Biochemist: How does the starting design, a 70-residue minibinder, sit on its target, a DUF3630 family protein from Ferrimonas?

Target: MEPTVNALLLKLGRPQYSADRGQLLWPCPLTQEQAAEVAPQLMARLECQLGALEQGADRLFWPARFEDTVLGLQFEALCDSLWLEASDGALDGAETLAFLAAQVGAEHV

Starting design: PSEEEYTEAPDALLYEAVDFLDAKYDAGEITLEEYNRMRLKVVDAIEDMYMKGASVEEMRQFVEEWKAAN

Computed backbone of the complex, before any changes:
Amino acid sequence: MEPTVNALLLKLGRPQYSADRGQLLWPCPLTQEQAAEVAPQLMARLECQLGALEQGADRLFWPARFEDTVLGLQFEALCDSLWLEASDGALDGAETLAFLAAQVGAEHV
Amino acid sequence: PSEEEYTEAPDALLYEAVDFLDAKYDAGEITLEEYNRMRLKVVDAIEDMYMKGASVEEMRQFVEEWKAAN
């Protein structure tokens, strides 16, 4: 019996937004395989488009987009973290992250 | 043991446990760090029972006892 994607999604911690770091972060104590299963579900709930997964040895990256704003979603198992940040040079990046943080009721840190 | 409740019960119980923790956090009874830790633990526990074939009633009893203990 395999865990459902909904159960994996429910293992994410309460989201945390840092304006100083430019990051919207979920505590994500999952394996890389599980994070890869949950990330599309999470991004769909944010109405973000998610691009193709780029898998490294100890980090996952997806290009992402909210409307016209280009973002990046990253996972790092050593930090138990899944986080969204704006791509370099994205003009509306900070505003878009703040909007998404409000949408998910993120804790401000 | 194909009980008709079997396919729905884990999700409903997971949401019940999360709602309980949300209420405690919103009331200021636990910190964000405690909330995240408790959420992972209870979701893991319910899912582990489900994966090992626990009945809906066993999982429900676990959640009720967990709520009473916290």

Structural biologist: Two binder helices surround the target's Leu10, Lys11 and Arg14, with nonpolar side chains on the leucine and acidic ones on the basic residues. All structures and outcomes here are computed predictions, and no binding has been measured.

Biochemist: What does D11E do in the first round?

Structural biologist: It ranks better and becomes the best design so far. In the first helix, Asp11 hydrogen-bonds to target Asn6, which the longer Glu11 only grazes. Binder Tyr15 also loses its bond to Asn6, but binder Pro10 and Tyr50 settle against target Val5, which may explain the gain.

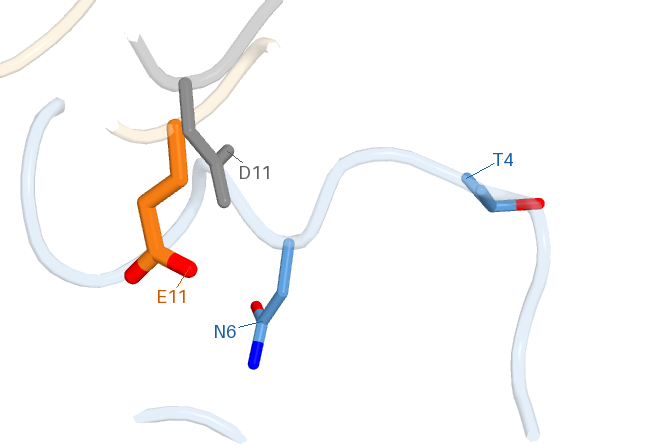
D11E near target Thr4 and Asn6, with the old side chain gray, the new one orange and target residues blue. In every panel, a dashed line is a polar contact in that particular model; the text counts only contacts that most of the models share.

Biochemist: And R39V, in the second helix?

Structural biologist: A large predicted loss. Arg39 hydrogen-bonds to the backbone of target Leu10 and Leu12. Valine's short, uncharged side chain cannot do that, and the variant has no reliable placement.

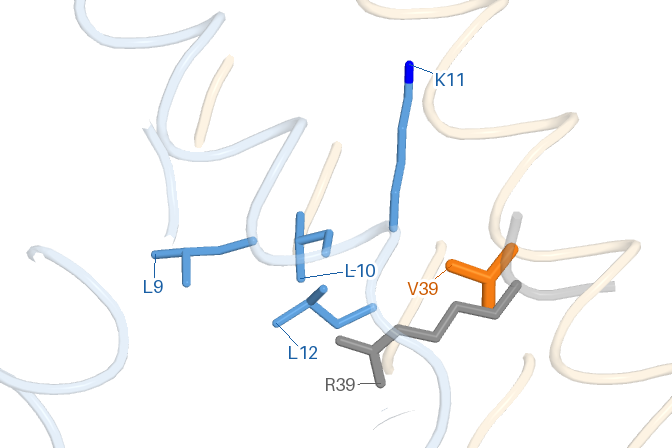
R39V beside target Leu9, Leu10, Lys11 and Leu12.

Biochemist: What about Y35S?

Structural biologist: It ranks worse. Tyr35 lies against target Arg14, which serine hardly reaches. Binder Arg39 also loses its backbone bonds and sits near Arg14's like charge, so the ring may help organize this area.

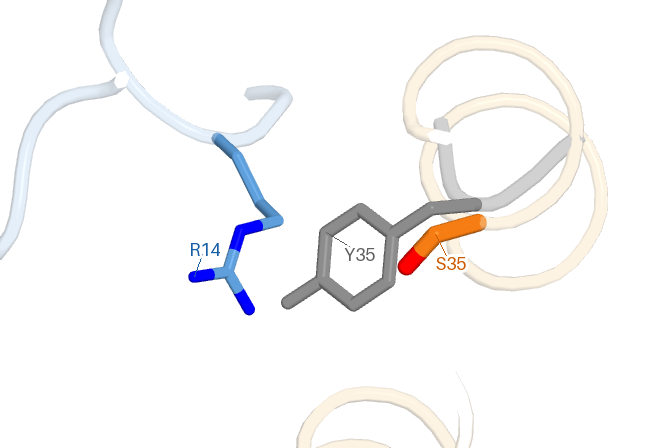
Y35S beside target Arg14.

Biochemist: How does M51D fare?

Structural biologist: It is predicted to be harmless, but is not kept. In the Glu11 design, Met51 no longer has a stable target contact, and aspartate finds none either.

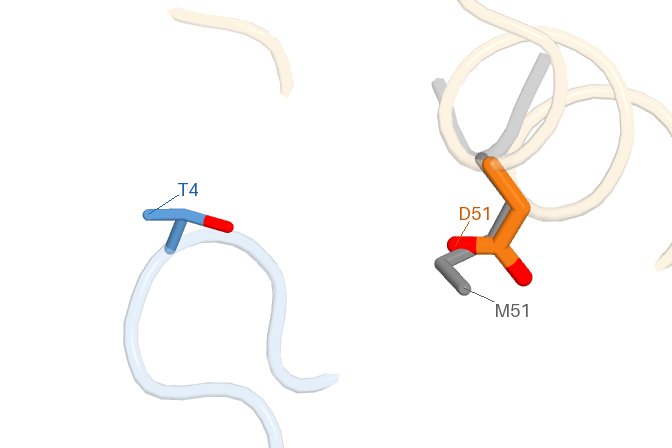
M51D with target Thr4.

Biochemist: And E47V?

Structural biologist: It comes out far behind in the prediction. Glu47 rests on target Ala7 and forms a salt bridge with target Lys11. Valine only brushes Ala7, and the missing charge pair is the likely cost.

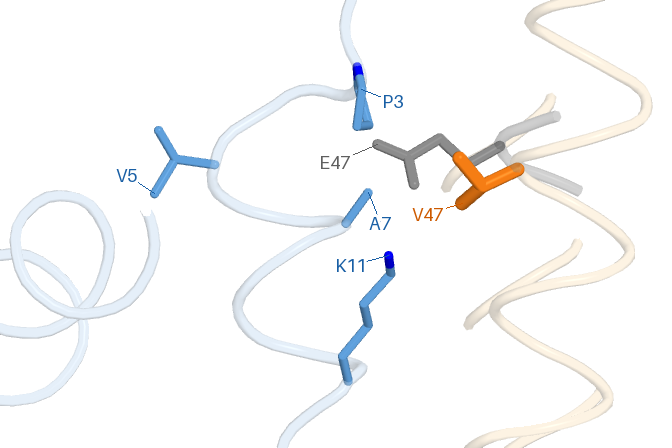
E47V with target Pro3, Val5, Ala7 and Lys11.

Biochemist: What happens with L40A?

Structural biologist: A predicted loss. Leu40 fits against target Lys11 and Pro29, while alanine scarcely meets either. Binder Glu47 loses its salt bridge too, suggesting that leucine helps position the lysine.

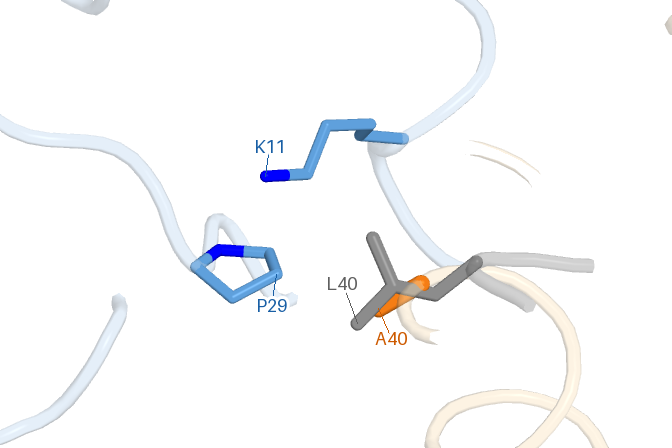
L40A beside target Lys11 and Pro29.

Biochemist: What does Y35W give?

Structural biologist: It ranks far worse. Tyrosine's contact with target Arg14 gives way to an uncertain binding arrangement. With serine also behind, tyrosine may be the size that fits.

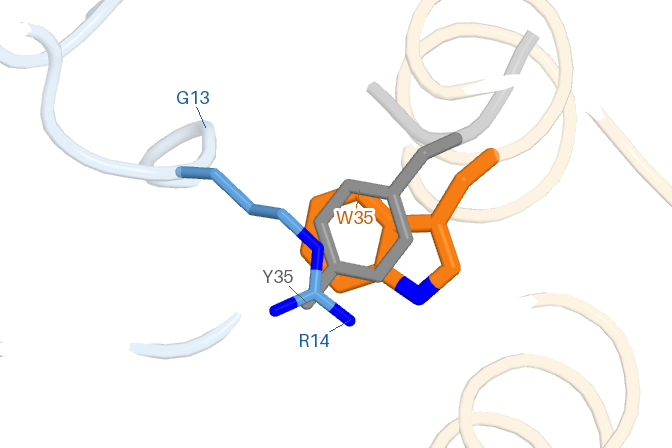
Y35W near target Gly13 and Arg14.

Biochemist: And M51N?

Structural biologist: It ranks about the same, so methionine stays. Neither side chain engages the target consistently.

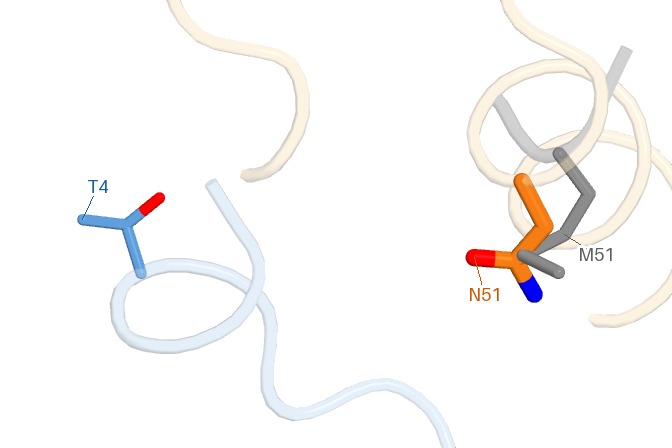
M51N with target Thr4.

Biochemist: What about P10Y, in the first helix?

Structural biologist: A large predicted gain, and it joins D11E in the best design so far. Pro10 touches target Val5, whereas Tyr10 lies on target Ala7. Binder Tyr6 now meets target Met1, and Glu11 hydrogen-bonds to target Thr4, though binder Glu47 and Tyr50 leave Ala7 and Val5. Both the new ring and the removal of proline's backbone constraint could contribute.

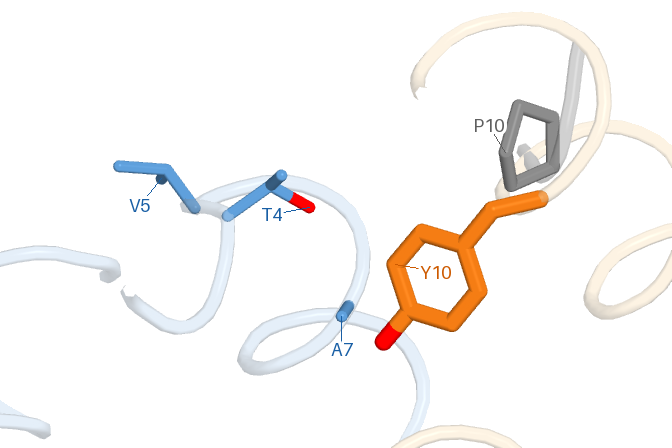
P10Y near target Thr4, Val5 and Ala7.

Biochemist: How does E47R do on that design?

Structural biologist: It is predicted to be very harmful. Glu47 touches target Pro3 and pairs with target Lys11, while the arginine variant cannot be placed with confidence. Repulsion from the lysine is plausible.

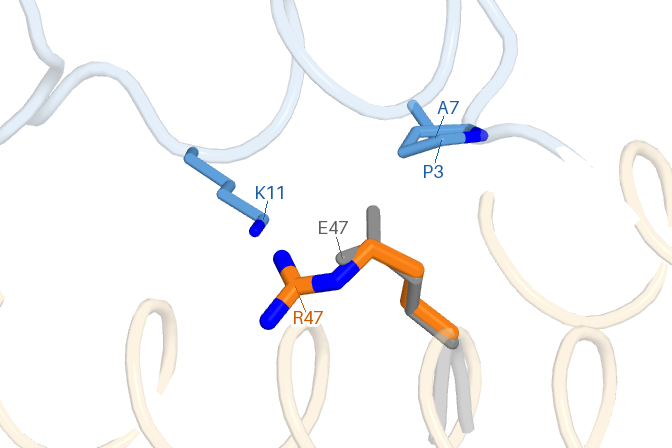
E47R laid onto the earlier design's pose, with target Pro3, Ala7 and Lys11.

Biochemist: And N36Y?

Structural biologist: It comes out level and is not kept. Asn36 touches target Gly13 and hydrogen-bonds to the backbone of target Arg14. Tyrosine leans on both without that bond. Binder Val18 gains target Leu10, while binder Asp22 loses Arg14 and binder Tyr25 loses Arg14 and target Glu107, so gains and losses may cancel.

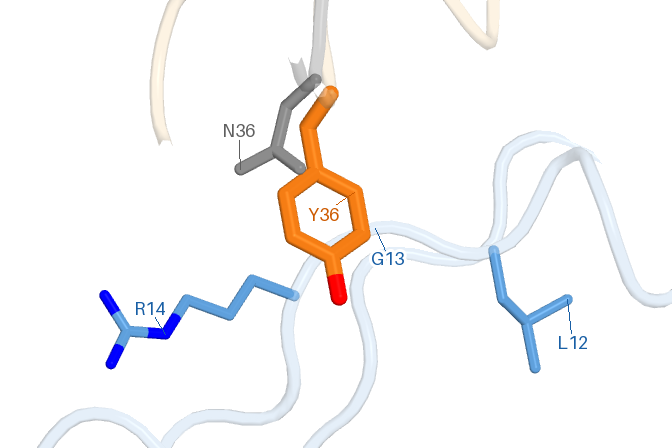
N36Y with target Leu12, Gly13 and Arg14, the old binder laid onto the new pose.

Biochemist: What does Y15L do?

Structural biologist: It ranks far worse. Tyr15 covers target Leu10, which the smaller leucine only skims. Binder Val43 also loses Leu10, and Leu40 loses target Lys11, suggesting that the nonpolar center loosens.

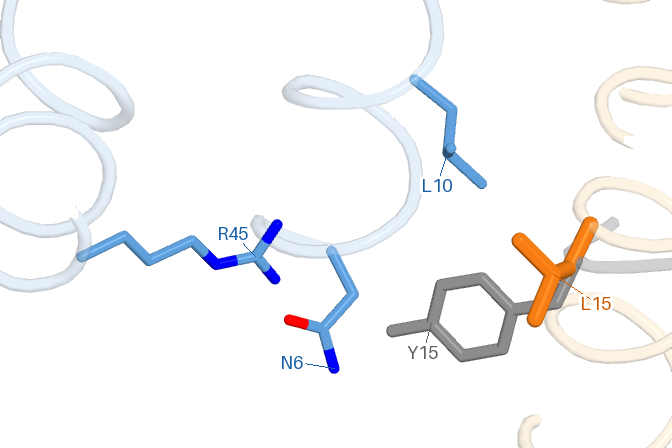
Y15L with target Asn6, Leu10 and Arg45.

Biochemist: And next door, L14V?

Structural biologist: A large predicted loss. Leu14 spans target Ala7 and Leu10, but valine reaches only Leu10. Binder Glu11, Arg39 and Leu40 lose packing as well. Valine's shorter reach and lower helix preference may both matter.

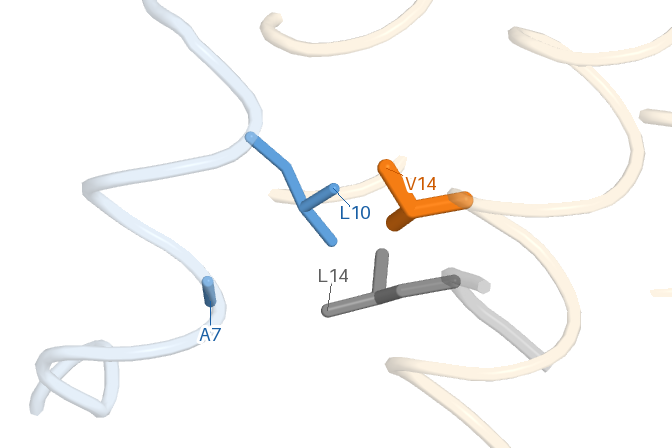
L14V beside target Ala7 and Leu10.

Biochemist: How about R39W?

Structural biologist: It falls far behind in the prediction. Arg39 now rests on target Leu10 besides making its backbone bonds. Tryptophan yields no dependable arrangement, perhaps because it is bulky and uncharged.

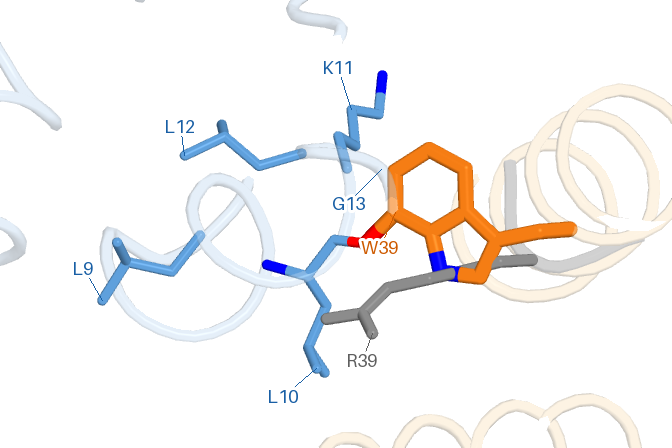
R39W with target Leu9 through Gly13.

Biochemist: And R39Q?

Structural biologist: It also ranks far worse. Glutamine keeps the bonds to the backbone of target Leu10 and Leu12, and its packing shifts from Leu10 to target Lys11. The contacts do not explain so large a loss, but the missing positive charge might.

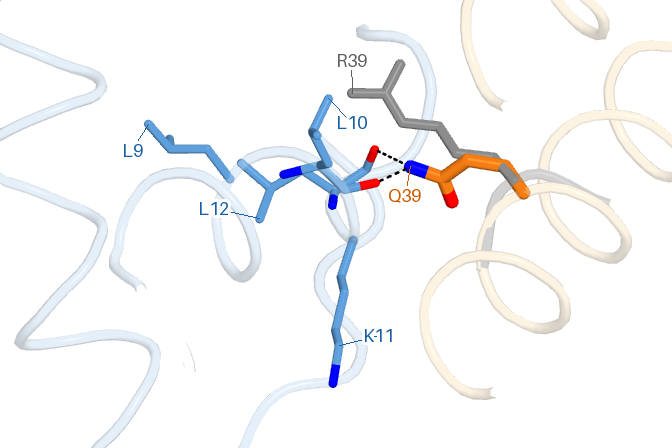
R39Q with target Leu9 through Leu12.

Biochemist: What comes of L32E?

Structural biologist: The change is predicted to be very harmful. Leu32 nestles against target Arg14, Gln16 and Glu107. Glutamate gives up that packing and puts a negative charge near Glu107, probably repelling it. Binder Asn36 also loses its backbone bond.

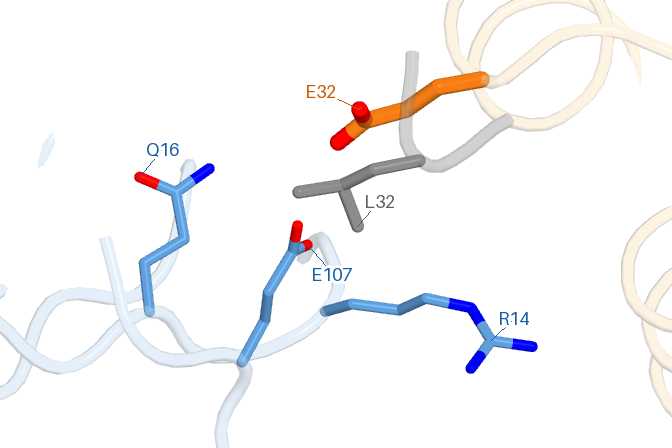
L32E beside target Arg14, Gln16 and Glu107.

Biochemist: And D44Y?

Structural biologist: A large predicted loss. Asp44 forms a salt bridge with target Lys11. Tyrosine still lies against the lysine, but packing apparently cannot replace the charge.

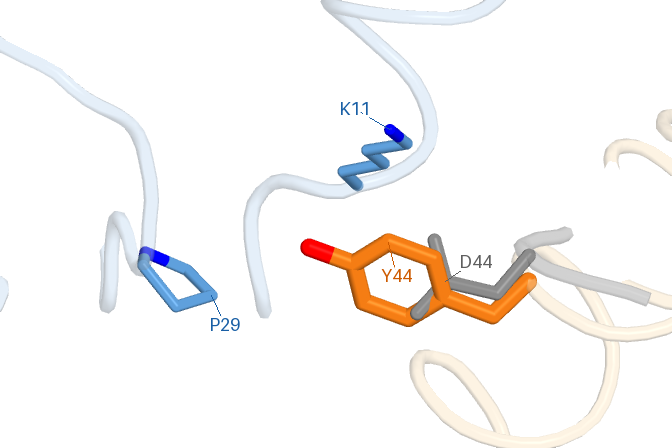
D44Y near target Lys11 and Pro29.

Biochemist: What about the round with R39K?

Structural biologist: It ranks better and is kept. Lysine retains the packing on target Leu10 and the bond to target Leu12's backbone, but drops the bond to Leu10. Binder Val18 gains Leu10, though it does so with glutamine too. Taken together, the variants suggest that a flexible, positive side chain suits this stretch of target backbone.

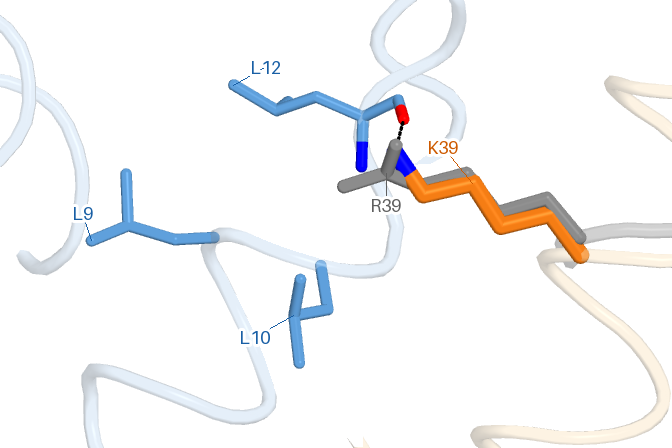
R39K beside target Leu9, Leu10 and Leu12.

Biochemist: Which design is best overall?

Structural biologist: D11E+P10Y+R39K, which ranks far better than the start and has a confidently predicted interface.

Final design: PSEEEYTEAYEALLYEAVDFLDAKYDAGEITLEEYNRMKLKVVDAIEDMYMKGASVEEMRQFVEEWKAAN

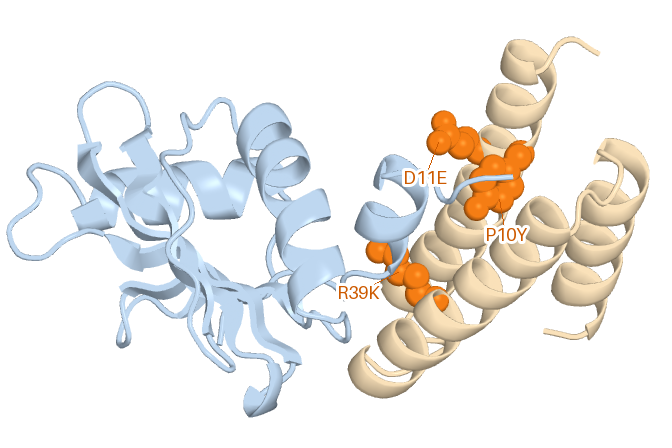
The final complex, with the target pale blue, the binder pale orange and side chains that differ from the start as orange spheres.

Biochemist: So what does this target want from a binder?

Structural biologist: The predictions favor enclosing target Leu10 with binder Leu14, Tyr15, Val18 and Val43, and meeting target Lys11 with acids at binder positions 44 and 47, supported by Leu40. Around target Arg14, they favor binder Leu32 and Tyr35, with Asp22 and Asp26 supplying salt bridges. Binder position 39 does best with lysine, then arginine.

Near the target's N-terminus, they favor binder Glu11, which ends up hydrogen-bonded to target Thr4 and Asn6, and binder Tyr10, whose benefit may be indirect since it is not among the final contacts. Binder positions 36 and 51 tolerate the changes tried. The predictions argue against trimming the packing side chains, swapping Tyr35 for something smaller or larger, removing the charges at 39, 44 or 47, or placing an acid beside target Glu107.